Scientist: The target is a bacterial helix-turn-helix transcriptional regulator: MVEKIFRSQCPISSGLDLFGDKWSLLIVRDLLYHSERTFKDFSQSSENISSARLADRLSKLEKSGFLTKSKHPTNKKVFLYHLTQKGRDLAPILAEFVCWSNKYLNDHISEESKLFAEQLKDNREQVLSKYQNP

The starting nanobody, numbered sequentially along its chain, is: EVQLVESGGGLVQPGGSLRLSCAASGFRFDLWTMSWVRQAPGKGLEWIGRISGFDKTKYNPSLKSLVTISRDNSKNTLYLQMNSLRAEDTATYYCARNAIGYDTLDYWGQGTTVTVSS

Co-folded model of the target and the binder:
């Protein structure tokens, strides 16, 4: 019953079973950069996630312990989402995406992304610490 | 709520220097690349330069000799130092926040006006 989520004991496969879709790591990305996000904030990202897909991903990430939600201080019908430490510990994985894309997709990615990749190359531990230990 | 408030503008003589400040609040300032942009009267927007959260700068090549961008992450403050000012540097100067992962500016301050005149 508990192990239906995981296809195998392989650590790579197990990570993919939790956050290996097209959307989960982007939700984490947005929360790493912003202290908090609402559902509307996520829906406005450049990757254009549908409302149904977003609701499903947020629910699964919450149940898996990557994020929590609280009520918005001025609008009680709206939730604010935050990463847990488990969620923030995905930052090194996102950093490897940035580094790989800077190497192989350099002509596609933004100048801002290249700057961030350079910062990771020069000061990896300091950069990641800002995201993992805010 | 994201807020960016510029200050330090005013009247300055040709050849003079001026330092503009931008007080930031409502976001994790130390993670975000910040830009300065100016608009001379009757002209379009001109990007001056940017500075990352780790003090890496890039400047508009036409303005590089005139300006220095710096930041103090402990005070959530962005700075623009301008030297050897000329009449053509008369403009409204805006502090703006770079969108993460994109080459766009997502929040802007109200601007501060610099007038270079004898």
């Amino acid at each position: 019953m508990v192990e239906k989520i995981f296809r195998s004991q392989c650590p790579i496969s197990s990570g993919l079973d939790l956050f290996g879709d097209k959307w989960s790591l982007l939700i984490v990305r947005d929360l790493l950069y912003h202290s908090e996000r609402t559902f509307k904030d996520f829906s406005q990202s450049s990757e254009n996630i549908s409302s149904a897909r977003l609701a499903d991903r947020l629910s699964k990430l919450e149940k898996s312990g990557f994020l929590t939600k609280s009520k918005h201080p001025t609008n009680k019908k709206v939730f604010l989402y935050h990463l847990t430490q488990k969620g923030r510990d995905l930052a090194p994985i996102l950093a490897e995406f940035v580094c790989w894309s800077n190497k192989y997709l350099n002509d596609h990615i933004s100048e801002e992304s290249k700057l961030f990749a350079e910062q990771l190359k020069d000061n990896r531990e300091q950069v990641l610490s800002k995201y993992q230990n805010p | 709520e994201v807020q960016l408030v510029e200050s330090g503008g005013g009247l300055v003589q040709p050849g003079g220097s001026l330092r503009l400040s931008c007080a930031a609040s409502g976001f994790r300032f130390d993670l975000w690349t910040m830009s300065w942009v100016r608009q001379a009267p009757g002209k379009g927007l001109e990007w001056i330069g940017r500075i990352s959260g780790f003090d890496k700068t890039k400047y508009n090549p036409s303005l590089k000799s005139l300006v220095t961008i710096s930041r103090d992450n402990s005070k959530n403050t962005l700075y623009l130092q301008m030297n050897s000012l000329r009449a053509e540097d008369t403009a409204t100067y805006y502090c703006a926040r770079n969108a993460i992962g994109y080459d766009t500016l997502d929040y802007w301050g109200q601007g501060t006006t610099v007038t270079v005149s004898s």

All structures and binding effects here are predicted rather than measured.

What's the verdict on G101->F?

Colleague: Favourable: predicted binding improves, making this the running best. In CDR3, glycine offers only a backbone hydrogen bond to target S110. Phenylalanine keeps it, adds another to S113, and nestles against target R29, Y33, V98, S113 and F116, probably filling a partly hydrophobic pocket.

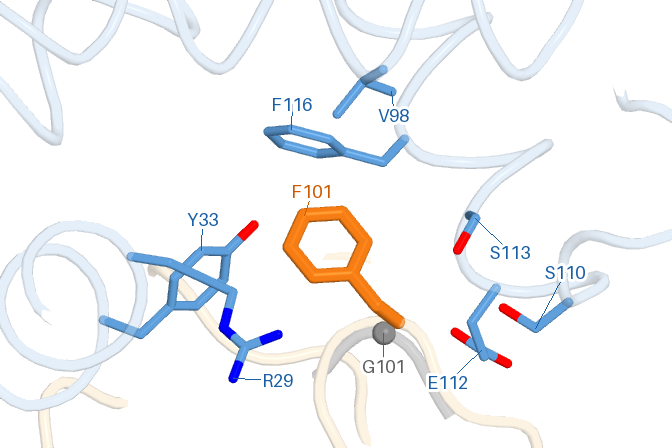
G101->F near target R29, Y33 and F116, with the old side chain gray, the new orange and target residues blue. Here and below, any dashes link polar atoms that lie close in one sampled model; only those that persist from model to model count as bonds in the text.

Scientist: Does W32->F + I100->P improve binding?

Colleague: Yes, greatly, in the prediction, and both carry forward. Binder position 32 in CDR1 still touches target Y33 and H34, and position 100 still touches Y33. The smaller ring may fit better, or proline may stiffen CDR3, but neither is isolated here.

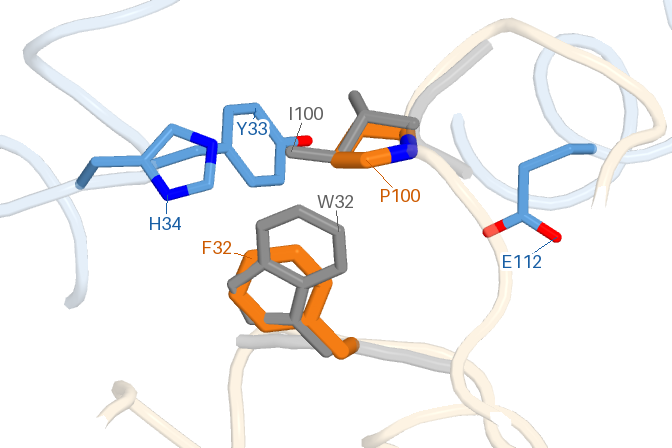
W32->F + I100->P with target Y33, H34 and E112.

Scientist: Is F54->W + P100->E harmful or helpful?

Colleague: Very harmful, as modelled. The pose shifts, and binder W54 in CDR2 trades target Q126 and K130 for N123. Binder E100 leaves target Y33, forming a salt bridge with K130 and a hydrogen bond with Y131. These polar gains apparently cannot replace the earlier fit.

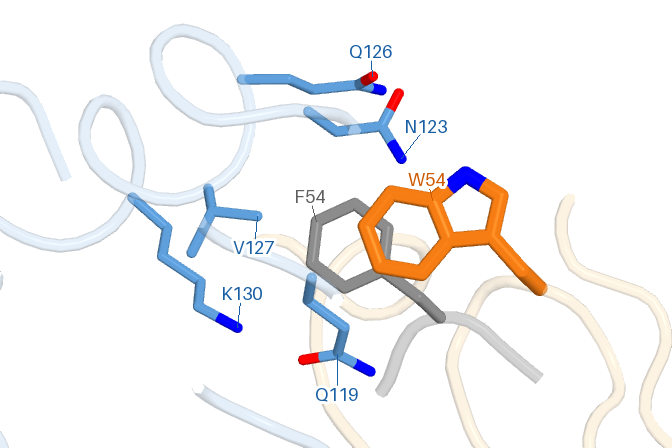
F54->W with target Q119, N123, Q126, V127 and K130.

Scientist: What happens when the binder carries L31->D + D103->Y?

Colleague: Predicted binding deteriorates sharply, and no reliable pose emerges. Binder L31 normally rests against target Y33, K130 and Y131, where burying a charge could be costly. Binder D103 normally hydrogen-bonds to the backbone of target E111 and E112. Either mutation could be responsible.

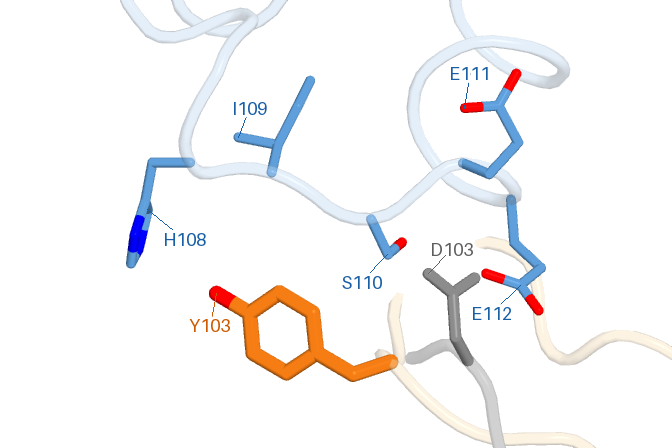
D103->Y with target S110, E111 and E112.

Scientist: Can you tell me whether F32->L + R50->Y damages the interface?

Colleague: Yes, binding is expected to suffer badly. Binder L32 keeps target Y33 but loses H34, while position 50 in CDR2 still touches target L115. Losing the ring, or a positive charge near the acidic target E112, may matter.

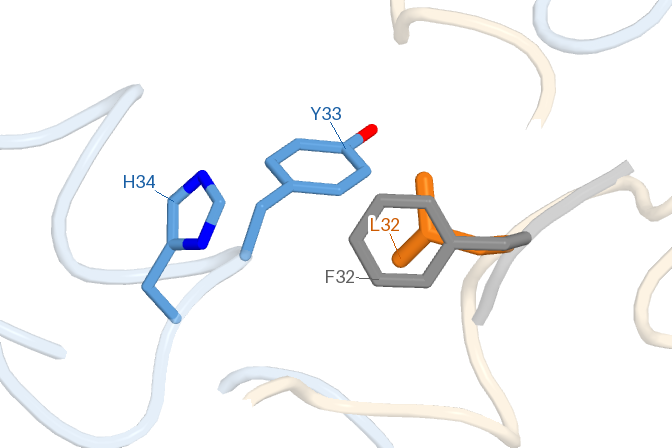
F32->L with target Y33 and H34.

Scientist: What's the verdict on S52->T?

Colleague: Unfavourable, with weaker predicted binding. Both CDR2 residues touch target L115 and hydrogen-bond to Q119, so the contacts don't explain the cost of the extra methyl group.

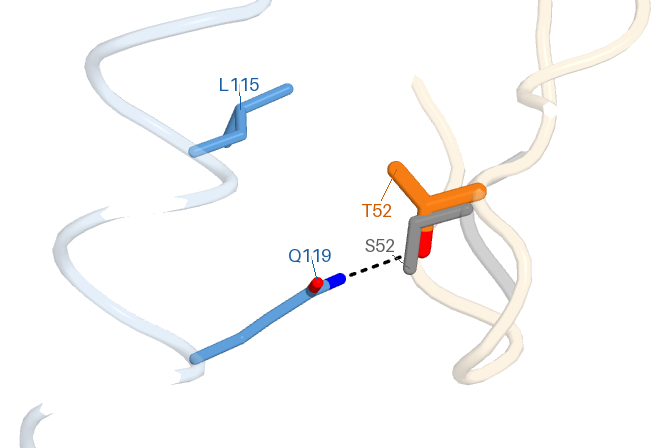
S52->T with target L115 and Q119.

Scientist: Does T33->R + F54->L improve binding?

Colleague: No, computed binding is much worse, and the binder's placement is uncertain. Binder T33 hydrogen-bonds to target E112, where arginine may be too bulky despite its complementary charge. Leucine also removes the ring lying against target Q119, Q126, V127 and K130.

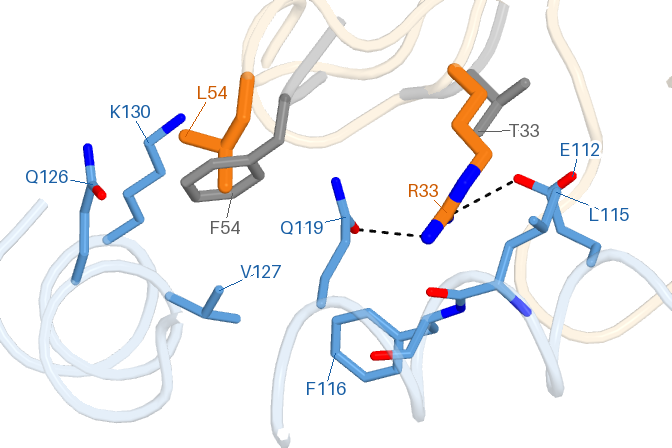
T33->R + F54->L with target E112, Q119, V127 and K130.

Scientist: Is R28->K + Y102->R + D103->R harmful or helpful?

Colleague: Very harmful, the prediction suggests, with no dependable pose to interpret. All three original side chains make hydrogen bonds: R28 to target K130's backbone, Y102 to target R29 and E47, and D103 to the target backbone at E111 and E112. Their effects can't be separated here.

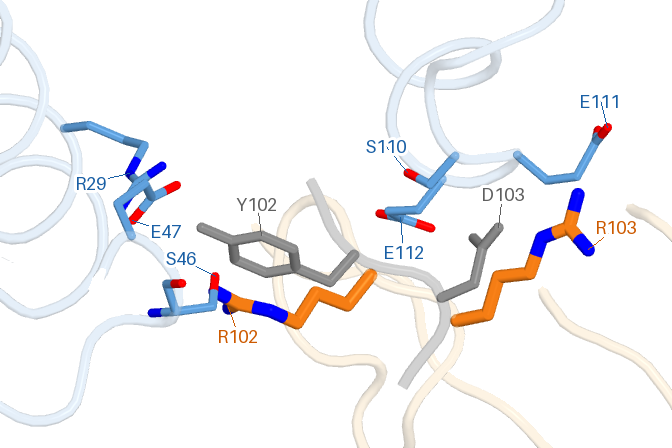
Y102->R + D103->R with target R29, E47, E111 and E112.

Scientist: What happens to binding with F101->G?

Colleague: It is predicted to fall steeply. The backbone hydrogen bonds to target S110 and S113 survive, but the ring's contacts, including target Y33, V98 and F116, vanish. This trial points to the side chain itself as the source of F101's benefit.

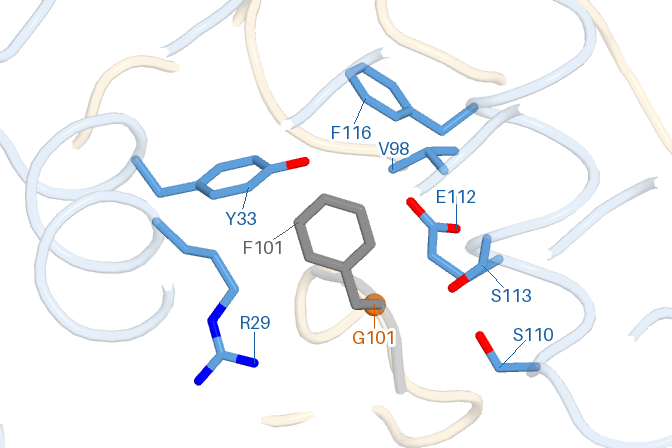
F101->G with target R29, Y33, V98 and F116.

Scientist: Would T33->S + A99->K + Y102->R damage the interface?

Colleague: No, modelled binding benefits, and this becomes the running best. Binder S33 keeps the hydrogen bond to target E112. Where A99 only grazes E112, the longer K99 hydrogen-bonds to target S46. Binder R102 exchanges tyrosine's hydrogen bonds for a salt bridge with target E47, though it sits near the like-charged R29. No single mutation can take the credit.

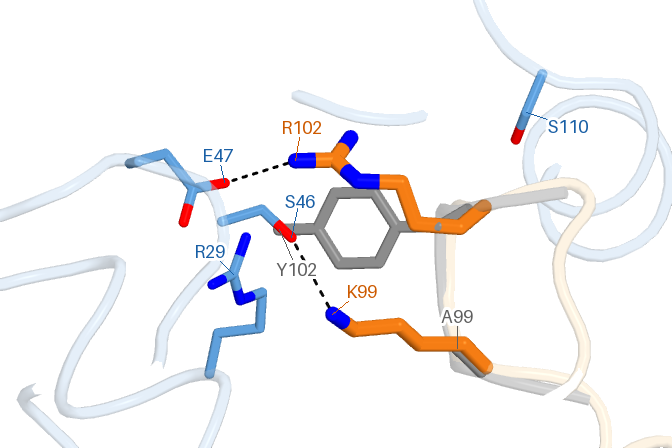
A99->K + Y102->R with target R29, S46 and E47.

Scientist: What's the verdict on K56->R?

Colleague: Neutral. Predicted binding is about unchanged, so lysine stays. This CDR2 position keeps touching target L115 while its salt bridge moves from target E118 to D122, apparently an even trade.

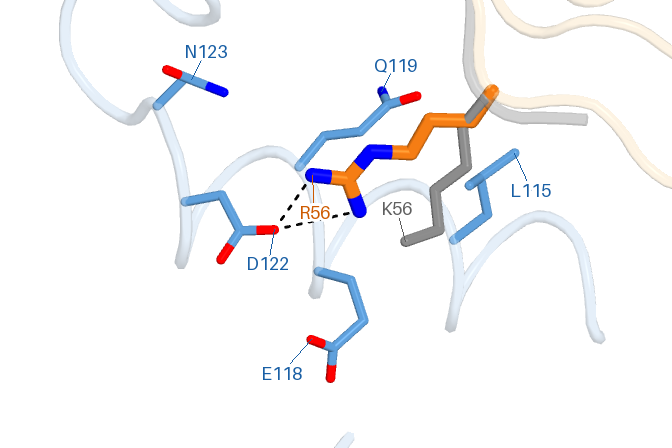
K56->R with target L115, E118 and D122.

Scientist: Does S52->P + R97->L + F101->Y improve binding?

Colleague: No, it makes predicted binding far worse. Proline loses the hydrogen bond to target Q119, and L97 loses a marginal contact with target H34. Binder Y101 hydrogen-bonds to target R29 but leaves Y33, V98 and F116, suggesting that its hydroxyl suits the pocket poorly, although the other mutations may contribute.

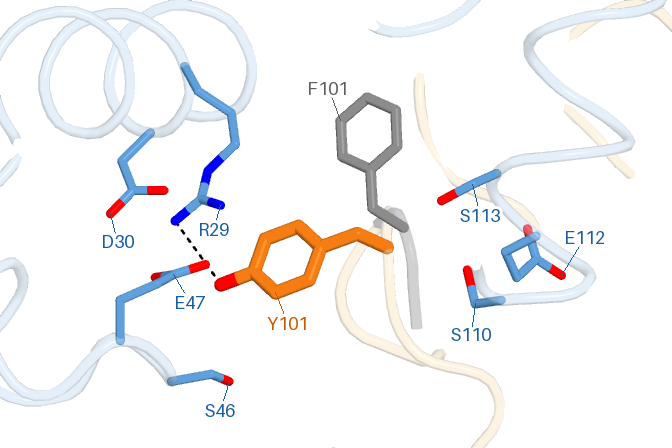
F101->Y with target R29, S110 and S113.

Scientist: Is D103->L harmful or helpful?

Colleague: Very harmful, by the prediction. Leucine still touches target E111 but cannot accept hydrogen bonds from the backbone of E111 and E112. Those residues begin a helix, where exposed backbone NH groups typically welcome a carboxylate, so aspartate probably caps it. Binder K99 also loses its bond to target S46.

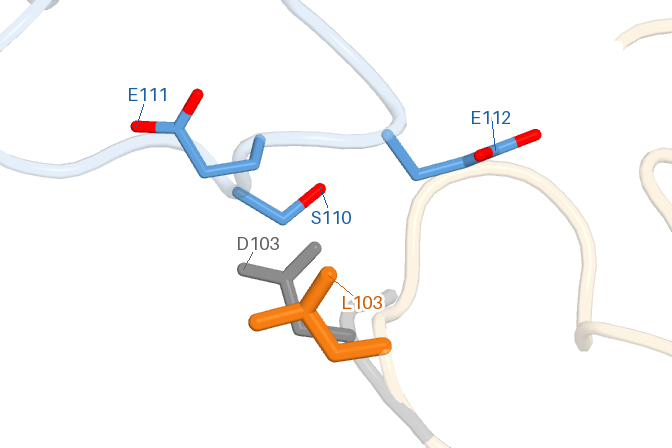
D103->L with target S110, E111 and E112.

Scientist: What happens when the binder carries F32->W + S33->T?

Colleague: Modelled binding deteriorates. Restoring these starting residues adds a hydrogen bond from W32 to target Y33's backbone, and packing between T33 and target E112. However, binder N98 loses target E112 and binder K99 loses target S46, so extra bulk in CDR1 may disturb CDR3.

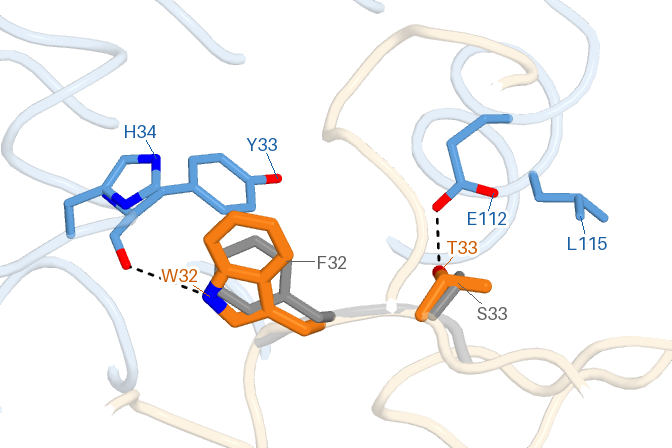
F32->W + S33->T with target Y33, H34 and E112.

Scientist: Can you tell me whether D30->Q + L31->V + F54->Y damages the interface?

Colleague: Yes, binding is expected to suffer greatly, and no pose is trustworthy. Glutamine removes the charge behind binder D30's salt bridge with target K130. Valine shortens the side chain reaching target Y33 and Y131, and tyrosine adds a hydroxyl to the ring beside target V127. Any of these could hurt.

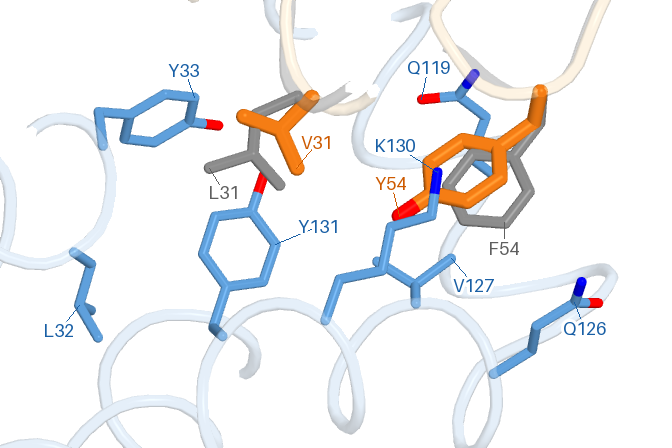
L31->V + F54->Y laid onto the earlier design's pose, with target Y33, V127, K130 and Y131.

Scientist: What's the verdict on L31->P?

Colleague: Strongly unfavourable, with much weaker predicted binding and no settled placement. Proline probably cannot match leucine's reach to target Y33, K130 and Y131, and it may distort the CDR1 backbone.

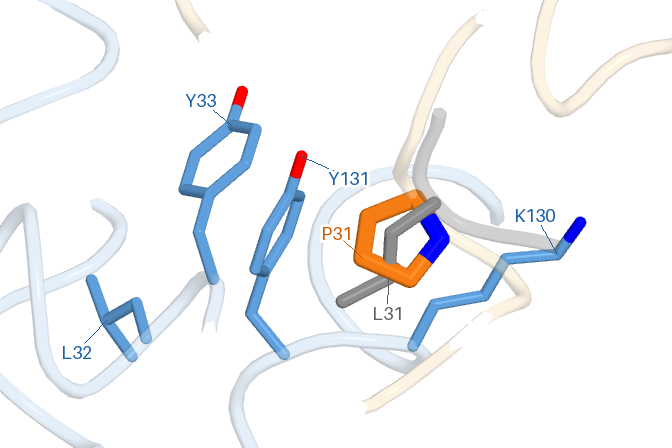
L31->P with target Y33, K130 and Y131.

Scientist: Does F32->R + R50->L + F54->V improve binding?

Colleague: No, computed binding is far worse. Binder R32 loses target H34, and L50 cannot form the salt bridge that R50 makes with target E112 in the running best. Binder V54 retains only target Q119, giving up Q126, V127 and K130. The losses plausibly add up.

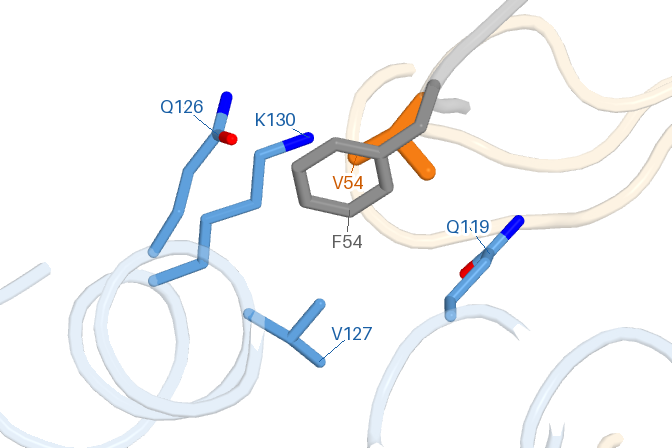
F54->V with target Q119, Q126, V127 and K130.

Scientist: Is L31->M + F32->L + F101->Y harmful or helpful?

Colleague: Very harmful, as modelled. Binder M31 loses target Y33, while binder L32 only brushes it and loses H34. Binder Y101 again bonds to target R29 and leaves the hydrophobic residues. All three withdraw from target Y33, which may be the common cause.

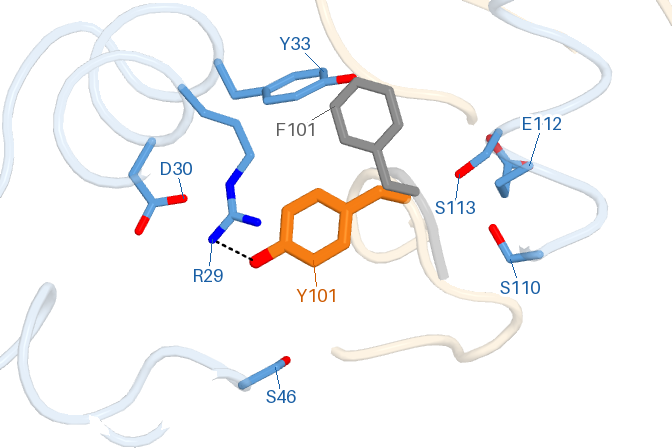
F101->Y with target R29, Y33 and S110.

Scientist: Which design is best overall?

Colleague: The one carrying W32->F + T33->S + A99->K + I100->P + G101->F + Y102->R. It has a confidently modelled interface and is predicted to bind far better than the start.

Its sequence is: EVQLVESGGGLVQPGGSLRLSCAASGFRFDLFSMSWVRQAPGKGLEWIGRISGFDKTKYNPSLKSLVTISRDNSKNTLYLQMNSLRAEDTATYYCARNKPFRDTLDYWGQGTTVTVSS

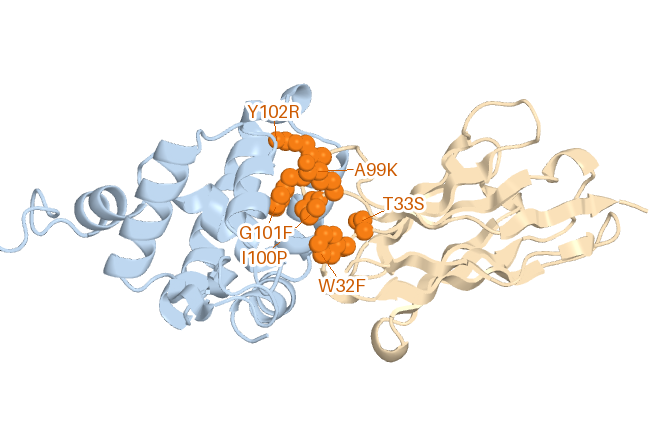
The whole final complex, with the target pale blue, the binder pale orange and side chains that differ from the start as orange spheres.

Scientist: So what does this target want from a binder?

Colleague: The predictions favour nonpolar packing around target Y33, supplied by binder L31, F32, P100 and F101. Single mutations give the clearest support to F101, whose ring also reaches target V98 and F116, and to D103, whose carboxylate meets the target backbone at E111 and E112. Serine is preferred over threonine at binder position 52, while lysine and arginine serve about equally at 56.

Combined mutations suggest, less directly, keeping binder F54 against the target helix bearing V127 and K130, a small hydroxyl side chain at 33, and K99 reaching target S46. The favoured design also pairs charges: binder D30 with target K130, binder R50 with target E112, and binder R102 with target E47.

In the binder, the predictions discourage proline at 31, glycine at 101 and leucine at 103, and more tentatively tyrosine at 101 or replacing the rings at 32 and 54. Designs that gain a hydrogen bond while giving up established packing tend to fare worse.